How does a small protein grip a surface where greasy groups sit right beside charged ones? That is the problem posed by this site on a TIGR01244 family phosphatase from Parvularcula. Its loops and helices mix prolines, glycines and aliphatic side chains with arginines and acids, and any polar group a binder buries needs compensation for the water it loses.

Here is the target: MDRPLNGRITVAGQISPDQLPAIKASGHNVLVDSRPDQEVGDDLQSERMRIAAEAAGLTFHYIPMTPGQMPEPSAVADFLAALQGGKVFAYCGGGPRAIVLASFAAAQEGKPIEEILDDARSAGIDLSPARQQLIERGASEG

And here is our starting binder, a nanobody: QVQLVESGGGLVQVGGSLRLSCVVSGSTFGNAEIGWYRQAPGKRREMVADIYFLGITRYAGSVKGRFTISRDNAKKTSYLQMNNVKPEDTGVYYCRLESGGEYWGQGTQVTVSS

Predicted starting complex, target first:
């Protein structure tokens, strides 16, 4: 199930290539694949998802995130670059990694910490345990 | 070789409590994404709860406020505390681990009776 995180970002667990035309039609410009290729079979590899995304008119970014790890600064920077292309649909296996990555990108943009936590909660995840990490990465305390 | 073993299932009365355990062996546990899923008869397996780094958690709407996931890294164990159980909670509960691959336990049956 996909969920809006905010006006610029939708997050989801694993999707299939046949969903990409509908994702484009709903107003998204960019697909971010945060699921490492080692977690998926041949049909869901990033190269296959890239081909399908570009065919549907979406810009594609492969920004793999290892389960259970804090987003690397480079992954956050790549996500911010993806946002320059428009509205982002970001997916992983179950959903949490996409939410966490997008939240740290918002932190690096200096967004208010309470806004970041509220948006994540609306998308189904309580990021309050990461409050200090988000502030350290740039979230404002307003 | 990664193995996940669930335990703690059984019969529980409506409104009662039950604690499930998942012991992990053969893997680095501390960086893993750990979750609990369930499958009722005739239904698809569904996410119940998962726990991520720093203790970040996610819950299915149907169990939020009633179930609590936790982990003990020293024991390589995840727990699912099930409080105020309902008949809809009946099913086989599976532990899921994501750590360089996806691993599942054998499942433990939970049956909620009136």
């Amino acid at each position: 199930m996909d969920r809006p995180l905010n006006g610029r970002i939708t997050v989801a667990g694993q999707i299939s290539p046949d969903q990409l035309p509908a994702i484009k039609a709903s107003g998204h410009n960019v697909l971010v694949d945060s699921r490492p290729d080692q977690e998926v079979g041949d049909d869901l590899q990033s190269e296959r998802m890239r081909i399908a995304a570009e065919a549907a008119g979406l810009t594609f970014h492969y920004i793999p995130m290892t389960p259970g790890q804090m987003p690397e600064p480079s992954a956050v920077a790549d996500f911010l670059a993806a946002l320059q292309g428009g509205k982002v649909f970001a997916y992983c296996g179950g959903g949490p990694r996409a939410i966490v990555l997008a939240s740290f990108a918002a932190a690096q943009e200096g967004k208010p910490i309470e806004e970041i936590l509220d948006d994540a909660r609306s998308a189904g995840i309580d990021l309050s345990p990461a409050r200090q990490q988000l502030i350290e990465r740039g979230a404002s305390e307003g | 070789q990664v193995q996940l073993v669930e335990s703690g299932g059984g019969l529980v009365q409506v409104g009662g409590s039950l604690r499930l355990s998942c012991v992990v062996s053969g893997s680095t546990f501390g960086n893993a994404e750990i979750g609990w899923y369930r499958q009722a008869p005739g239904k698809r397996r569904e996410m119940v709860a998962d726990i991520y780094f720093l203790g970040i958690t996610r819950y299915a709407g149907s169990v939020k406020g009633r179930f609590t996931i936790s982990r003990d890294n020293a024991k390589k164990t995840s727990y699912l505390q099930m409080n105020n159980v309902k008949p809809e909670d009946t099913g086989v509960y599976y532990c899921r681990l994501e750590s360089g691959g996806e691993y599942w336990g054998q499942g433990t049956q939970v049956t909620v009776s009136s």

The structures and binding effects we will discuss are all computed, and it would take experiments to confirm them. Residues are numbered sequentially along each chain, with no antibody scheme. Every edit is to the binder, and each candidate is built from, and compared with, the best design so far.

## Candidate 1: position 57

We begin in CDR2, with alanine in place of Thr57, which removes a hydroxyl and a branch. The starting design has no reliable placement on the target, so we cannot say what the threonine touches.

The candidate ranks worse. Its placement is uncertain too, leaving no contacts to explain why.

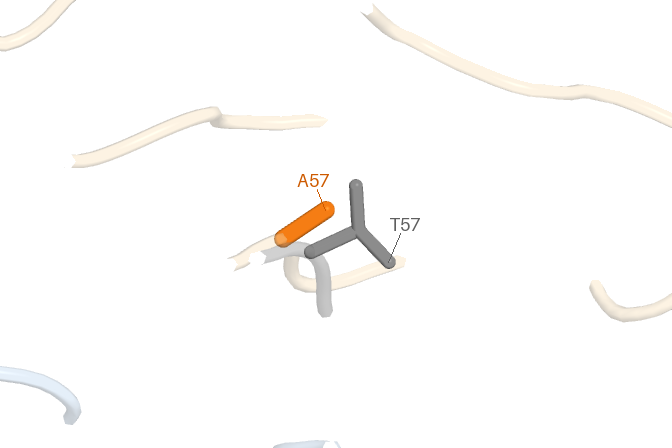
Alanine in place of Thr57, with no target residue near enough to draw; close-ups show old side chains gray, new ones orange and target residues blue. These views use one predicted model apiece and draw its polar contacts as dashes; the text follows the consensus of the predictions, so the two can differ.

## Candidate 2: position 53

In the same loop, take serine in place of Phe53. A large aromatic ring, its partners unknown, gives way to a small alcohol.

Predicted affinity is lower, and again no dependable complex emerges. Losing hydrophobic surface is a plausible cause.

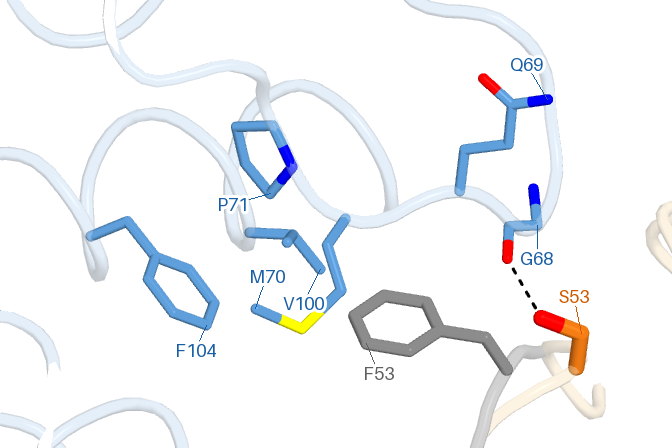
Serine in place of Phe53, with target residues including Gly68, Gln69, Met70 and Val100.

## Candidate 3: position 54

One residue along, we have alanine in place of Leu54, whose contacts are likewise undefined.

This one underperforms in silico and also lacks a clear binding mode. Perhaps a methyl group offers too little to bury. We keep the starting design.

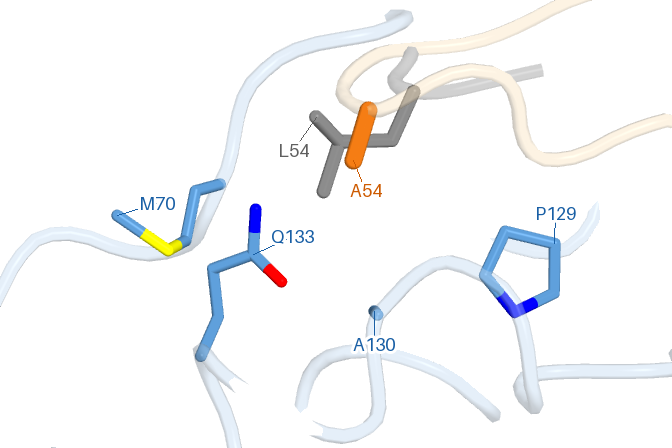
Alanine in place of Leu54, with the target's Met70, Pro129, Ala130 and Gln133.

## Candidate 4: positions 58, 96 and 98

Now three charges go at once: alanine in place of Arg58 in CDR2 and, in CDR3, glutamine in place of Arg96 and isoleucine in place of Glu98. None of the old residues has known partners.

The candidate ranks better, and all three edits carry forward. We now have an interface to read. Ala58 rests against the target's Pro96 and Ile125, Ile98 meets its Pro67, and Gln96 makes no lasting contact. Nonpolar side chains probably suit those surfaces better than charges do, but we cannot credit any single edit.

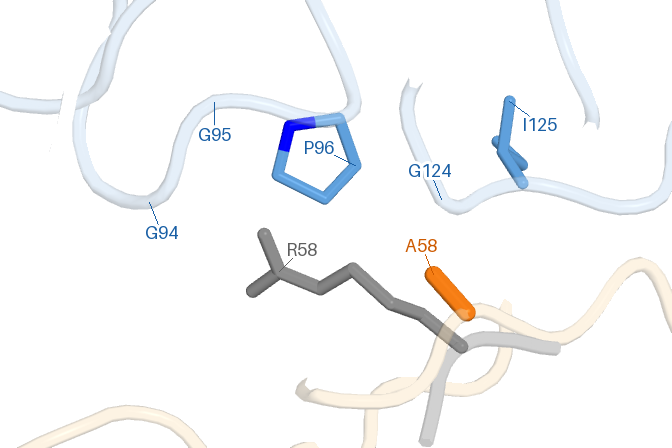
Alanine in place of Arg58, with the target's Gly94, Gly95, Pro96, Gly124 and Ile125.

## Candidate 5: positions 33, 53 and 59

Consider glycine in place of Glu33, valine in place of Phe53 and glutamine in place of Tyr59. Glu33, in CDR1, touches the target's Pro67 and forms a salt bridge with its Arg97. In CDR2, Phe53 lies against the target's Gly68, Gln69, Met70 and Val100, while Tyr59 grazes its Gly124.

Predicted affinity is far lower, and the binder's placement becomes uncertain. Removing an ion pair and a well-packed ring could both contribute.

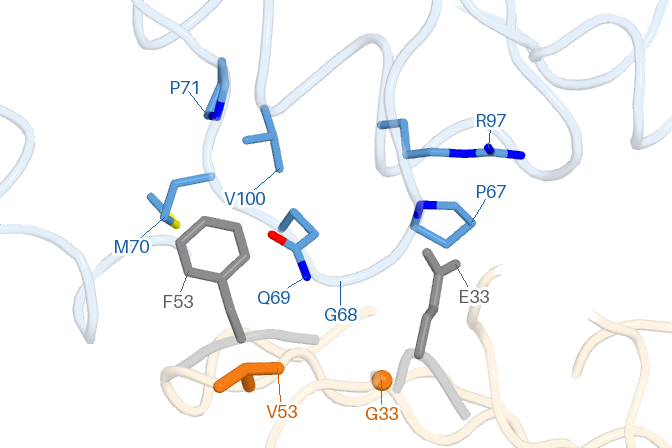
Valine in place of Phe53 and glycine in place of Glu33, with the target's Pro67 through Pro71, Arg97 and Val100.

## Candidate 6: positions 33, 54 and 55

Here we have leucine in place of Glu33, isoleucine in place of Leu54 and methionine in place of Gly55. Glu33 pairs with the target's Arg97, Leu54 leans on its helical Ala130 and Gln133, and Gly55 just brushes its Pro129.

The combination ranks far worse, with no trustworthy complex. Leucine cannot make the salt bridge, though the reshaped CDR2 may matter just as much.

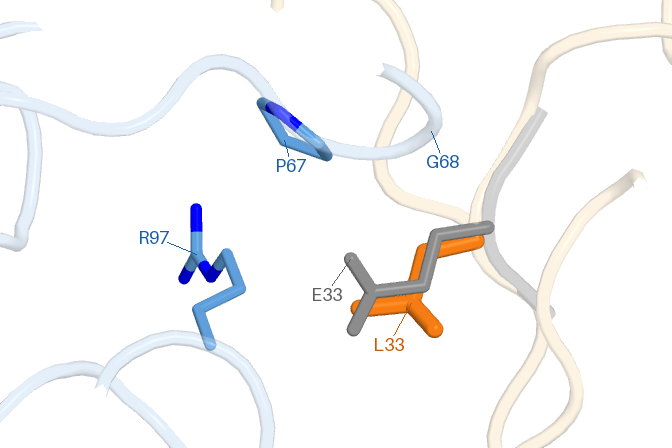
Leucine in place of Glu33, with the target's Pro67, Gly68 and Arg97.

## Candidate 7: position 52

What about methionine in place of Tyr52? This CDR2 ring sits against the target's Pro96 and Ile125.

The candidate outperforms the best design so far in silico, so Met52 stays. It keeps both contacts and adds the target's Val100, suggesting that a flexible nonpolar chain follows this patch better than a rigid ring. Other binder residues adjust: Glu33 trades packing against the target's Pro67 for Arg97, Asp50 reaches its Pro96, and Glu102 comes near its similarly charged Glu39.

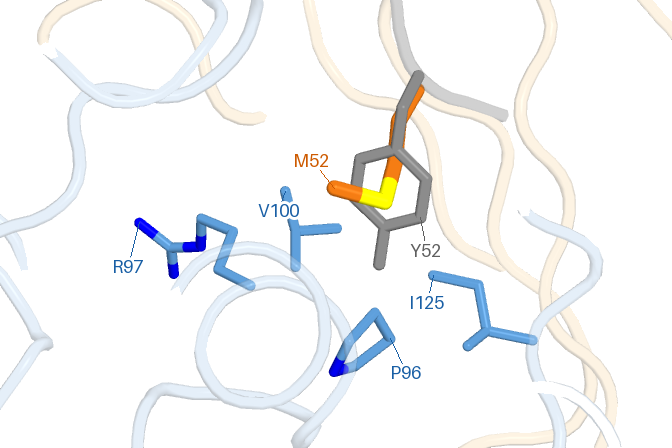
Methionine in place of Tyr52, with the target's Pro96, Arg97, Val100 and Ile125.

## Candidate 8: positions 50, 54 and 59

Within CDR2, take lysine in place of Asp50, arginine in place of Leu54 and alanine in place of Tyr59. Asp50 touches the target's Pro96, Leu54 its Ala130 and Gln133, and Tyr59 now shares a backbone hydrogen bond with its Gly124.

This set underperforms by a wide margin in silico, and no clear docking remains. Added positive charge may be unwelcome near the target's Arg97, but we cannot separate that from lost packing.

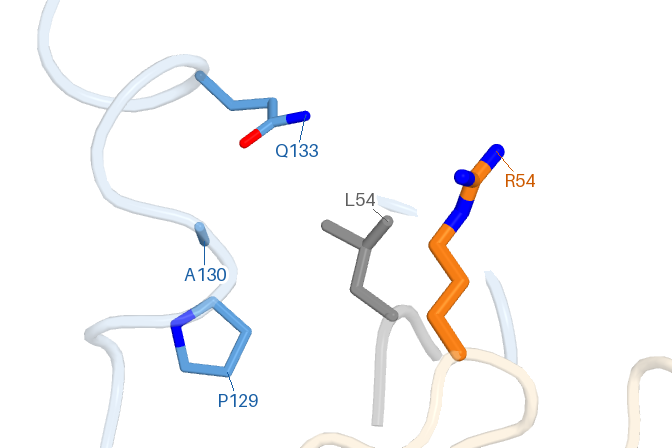
Arginine in place of Leu54, overlaid on the earlier design's pose, with the target's Pro129, Ala130 and Gln133.

## Candidate 9: position 98

Over in CDR3, we try leucine in place of Ile98, which contacts the target's Pro67. The atoms are the same, but the branch moves one carbon outward.

Predicted affinity is far higher, and Leu98 carries forward. It holds on to the target's Pro67 and also packs against its Glu39. With size and hydrophobicity nearly unchanged, shape is the likely explanation: leucine's forked tip seems to fit both neighbours.

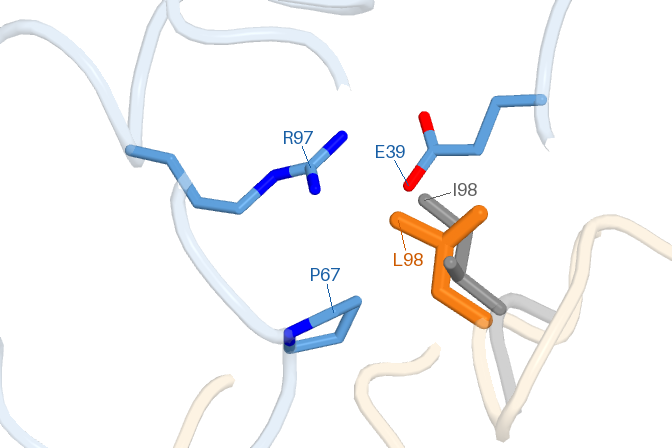
Leucine in place of Ile98, with the target's Glu39, Pro67 and Arg97.

## Candidate 10: position 30

Next is serine in place of Gly30, a CDR1 residue with no persistent target contact.

The candidate ranks about the same, and we keep glycine. Serine finds no regular partner either, which is presumably why it matters so little.

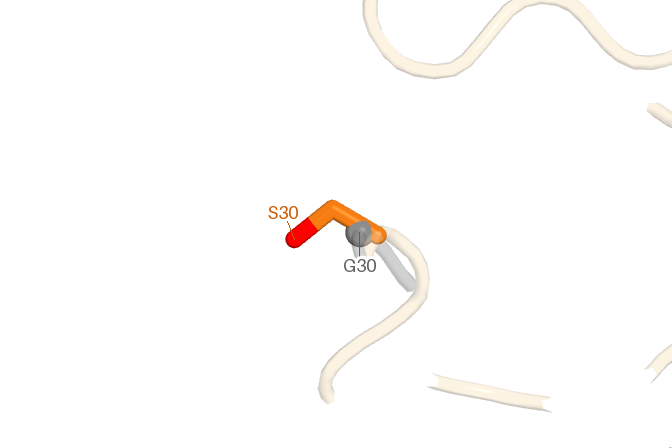
Serine in place of Gly30, with no target residue close enough to show.

## Candidate 11: position 54

Now take threonine in place of Leu54. At this stage the leucine lies across the target's Pro129, Ala130 and Gln133.

This ranks far worse, and the binding mode is no longer defined. Threonine is shorter and more polar. Together with the alanine result, that suggests this helix calls for leucine's nonpolar reach.

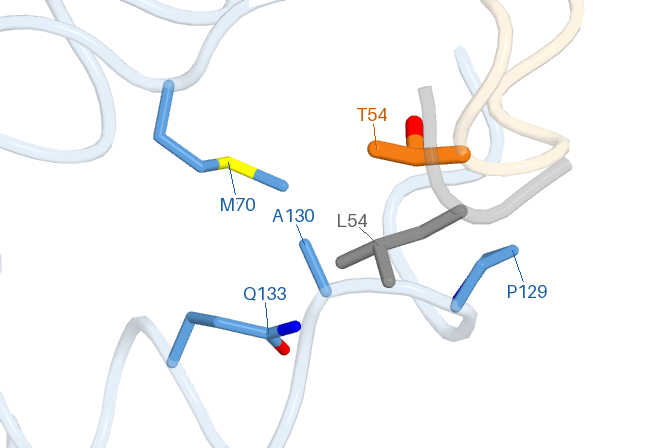
Threonine in place of Leu54, with the target's Met70, Pro129, Ala130 and Gln133.

## Candidate 12: position 52

Suppose we put aspartate in place of Met52, which currently nestles against the target's Pro96, Arg97 and Val100.

Predicted affinity is much lower, with no reliable placement. You might expect an acid to welcome the nearby arginine, but the proline and valine are nonpolar. Unlike tyrosine or methionine, aspartate would probably shed water at great cost while covering little of them.

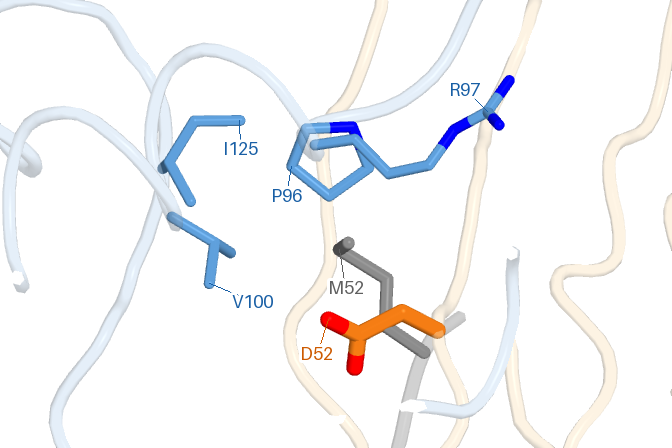
Aspartate in place of Met52, with the target's Pro96, Arg97, Val100 and Ile125.

## Candidate 13: position 55

Here is valine in place of Gly55, where CDR2 only skims the target's Pro129.

The candidate heavily underperforms in silico. Valine does pack against that proline, but the binder's Leu54 loses both it and the target's Ala130, while Met52 shifts from the target's Arg97 to Ile125. The added bulk appears to dislodge a neighbour, so one new contact can cost others.

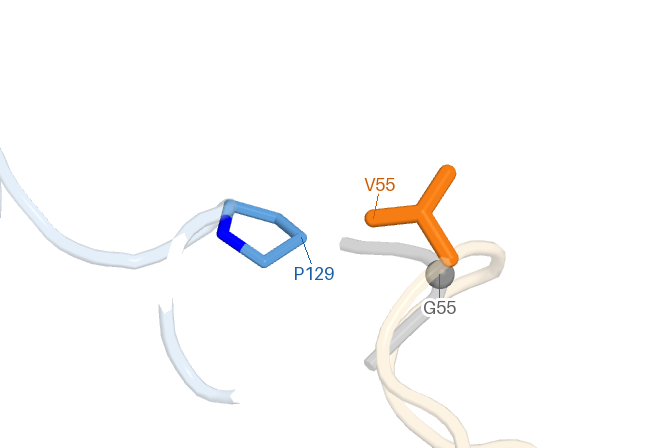
Valine in place of Gly55, with the target's Pro129.

## Candidate 14: position 98

We return to CDR3 with methionine in place of Leu98, which touches the target's Glu39 and Pro67.

It ranks far worse. Methionine keeps both partners, yet the binder's Glu33 loses its packing and salt bridge with the target's Arg97. The longer, unbranched chain may disturb that nearby pair. Given isoleucine's showing too, hydrophobicity alone seems insufficient here.

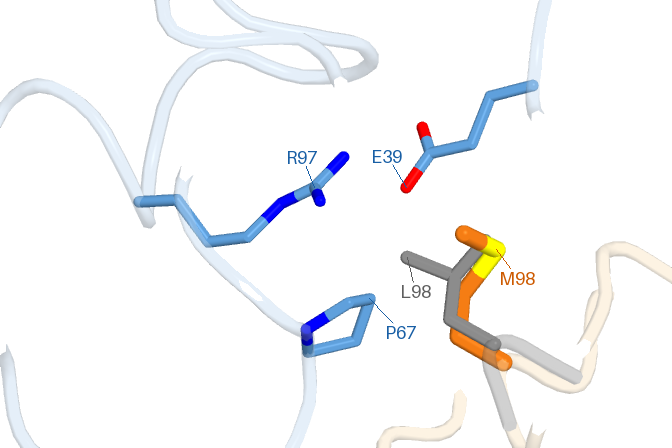
Methionine in place of Leu98, with the target's Glu39, Pro67 and Arg97.

## Candidate 15: position 102

Further along CDR3 comes tyrosine in place of Glu102. The glutamate forms a salt bridge with the target's Arg35, while pressing against the like charge of its Glu39.

Predicted affinity is far lower. Tyrosine contacts the target's Gln38, Glu39 and Pro67 and hydrogen-bonds to Glu39, but the bridge to Arg35 is gone. The binder's Glu33 also lets go of the target's Arg97, and Leu98 of its Glu39. The lost ion pairs probably outweigh what the ring adds.

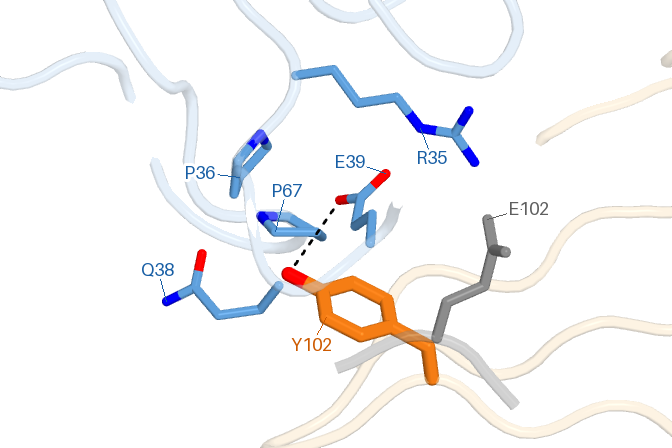
Tyrosine in place of Glu102, with the target's Arg35, Pro36, Gln38, Glu39 and Pro67.

## Candidate 16: position 53

Consider arginine in place of Phe53, whose ring spans the target's Gly68, Gln69, Met70 and Val100.

In silico, this underperforms greatly. Of those partners, arginine retains only Gly68, hydrogen-bonding to its backbone. Meanwhile, the binder's Leu54 leaves the target's Pro129, Ala130 and Gln133 for Met70. A charged chain seems unable to replace the ring's packing or hold its neighbour in position.

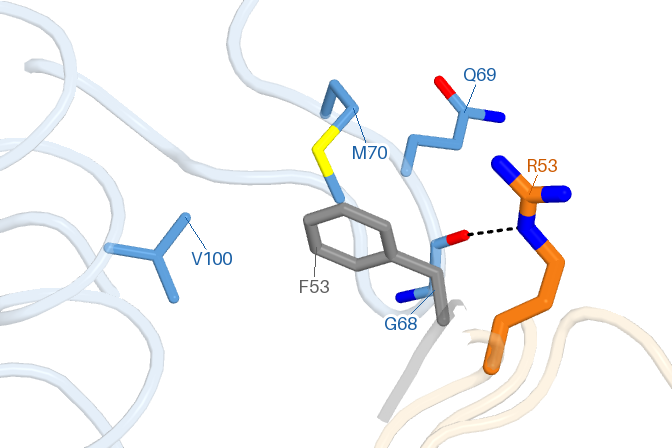
Arginine in place of Phe53, with the target's Gly68, Gln69, Met70 and Val100.

## Candidate 17: position 53

And histidine in place of Phe53? This puts a smaller, polar ring where phenylalanine meets that same target loop and Val100.

The candidate ranks worse. Histidine touches the target's Gly68 and Gln69 and hydrogen-bonds to the Gly68 backbone, as does the backbone of the binder's Asn31. But histidine misses the target's Met70 and Val100. The binder's Leu54 swaps the target's Pro129 and Ala130 for Met70, and framework Met47 loses the target's Pro96. Extra hydrogen bonds apparently do not repay the lost nonpolar contact.

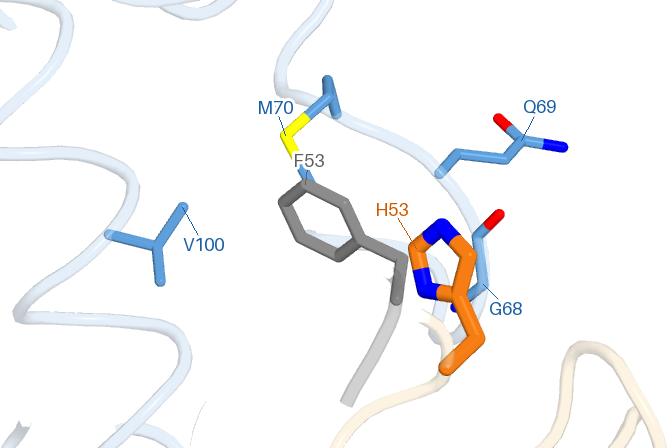
Histidine in place of Phe53, with the target's Gly68, Gln69, Met70 and Val100.

## What this target asks of a binder

The best design overall is candidate 9, carrying Met52, Ala58, Gln96 and Leu98. It ranks far better than the start, and its interface is predicted with confidence.

Here is its sequence: QVQLVESGGGLVQVGGSLRLSCVVSGSTFGNAEIGWYRQAPGKRREMVADIMFLGITAYAGSVKGRFTISRDNAKKTSYLQMNNVKPEDTGVYYCQLLSGGEYWGQGTQVTVSS

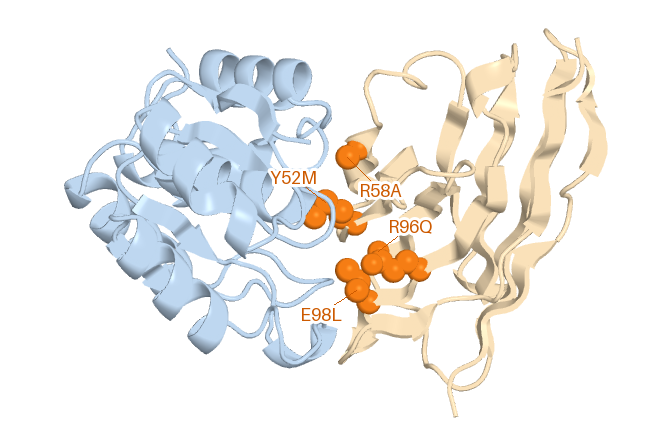
The whole final complex, with the target pale blue, the binder pale orange and side chains that differ from the start as orange spheres.

The predictions favor a nonpolar core built on CDR2. That means flexible methionine at 52 against the target's Pro96 and Val100, phenylalanine at 53 against its Gly68 to Met70 loop, and leucine at 54 on its Pro129, Ala130 and Gln133, with glycine at 55 leaving room. In CDR3, they favor leucine specifically at 98, against the target's Glu39 and Pro67.

Around that core, they favor acids at binder positions 33 and 102, paired with the target's Arg97 and Arg35. The model also shows packing from the binder's Met47, Asp50, Ile56 and Ala58, backbone hydrogen bonds from Thr57 and Tyr59 to the target's Asp126 and Gly124, and a hydrogen bond from Lys64 to the backbone of its Arg121, although no candidate isolates those interactions.

What the predictions discourage is putting small or polar side chains at 52 through 54, adding bulk at 55, and giving up either salt bridge. On this surface, judge a new contact by what it does to the contacts already there.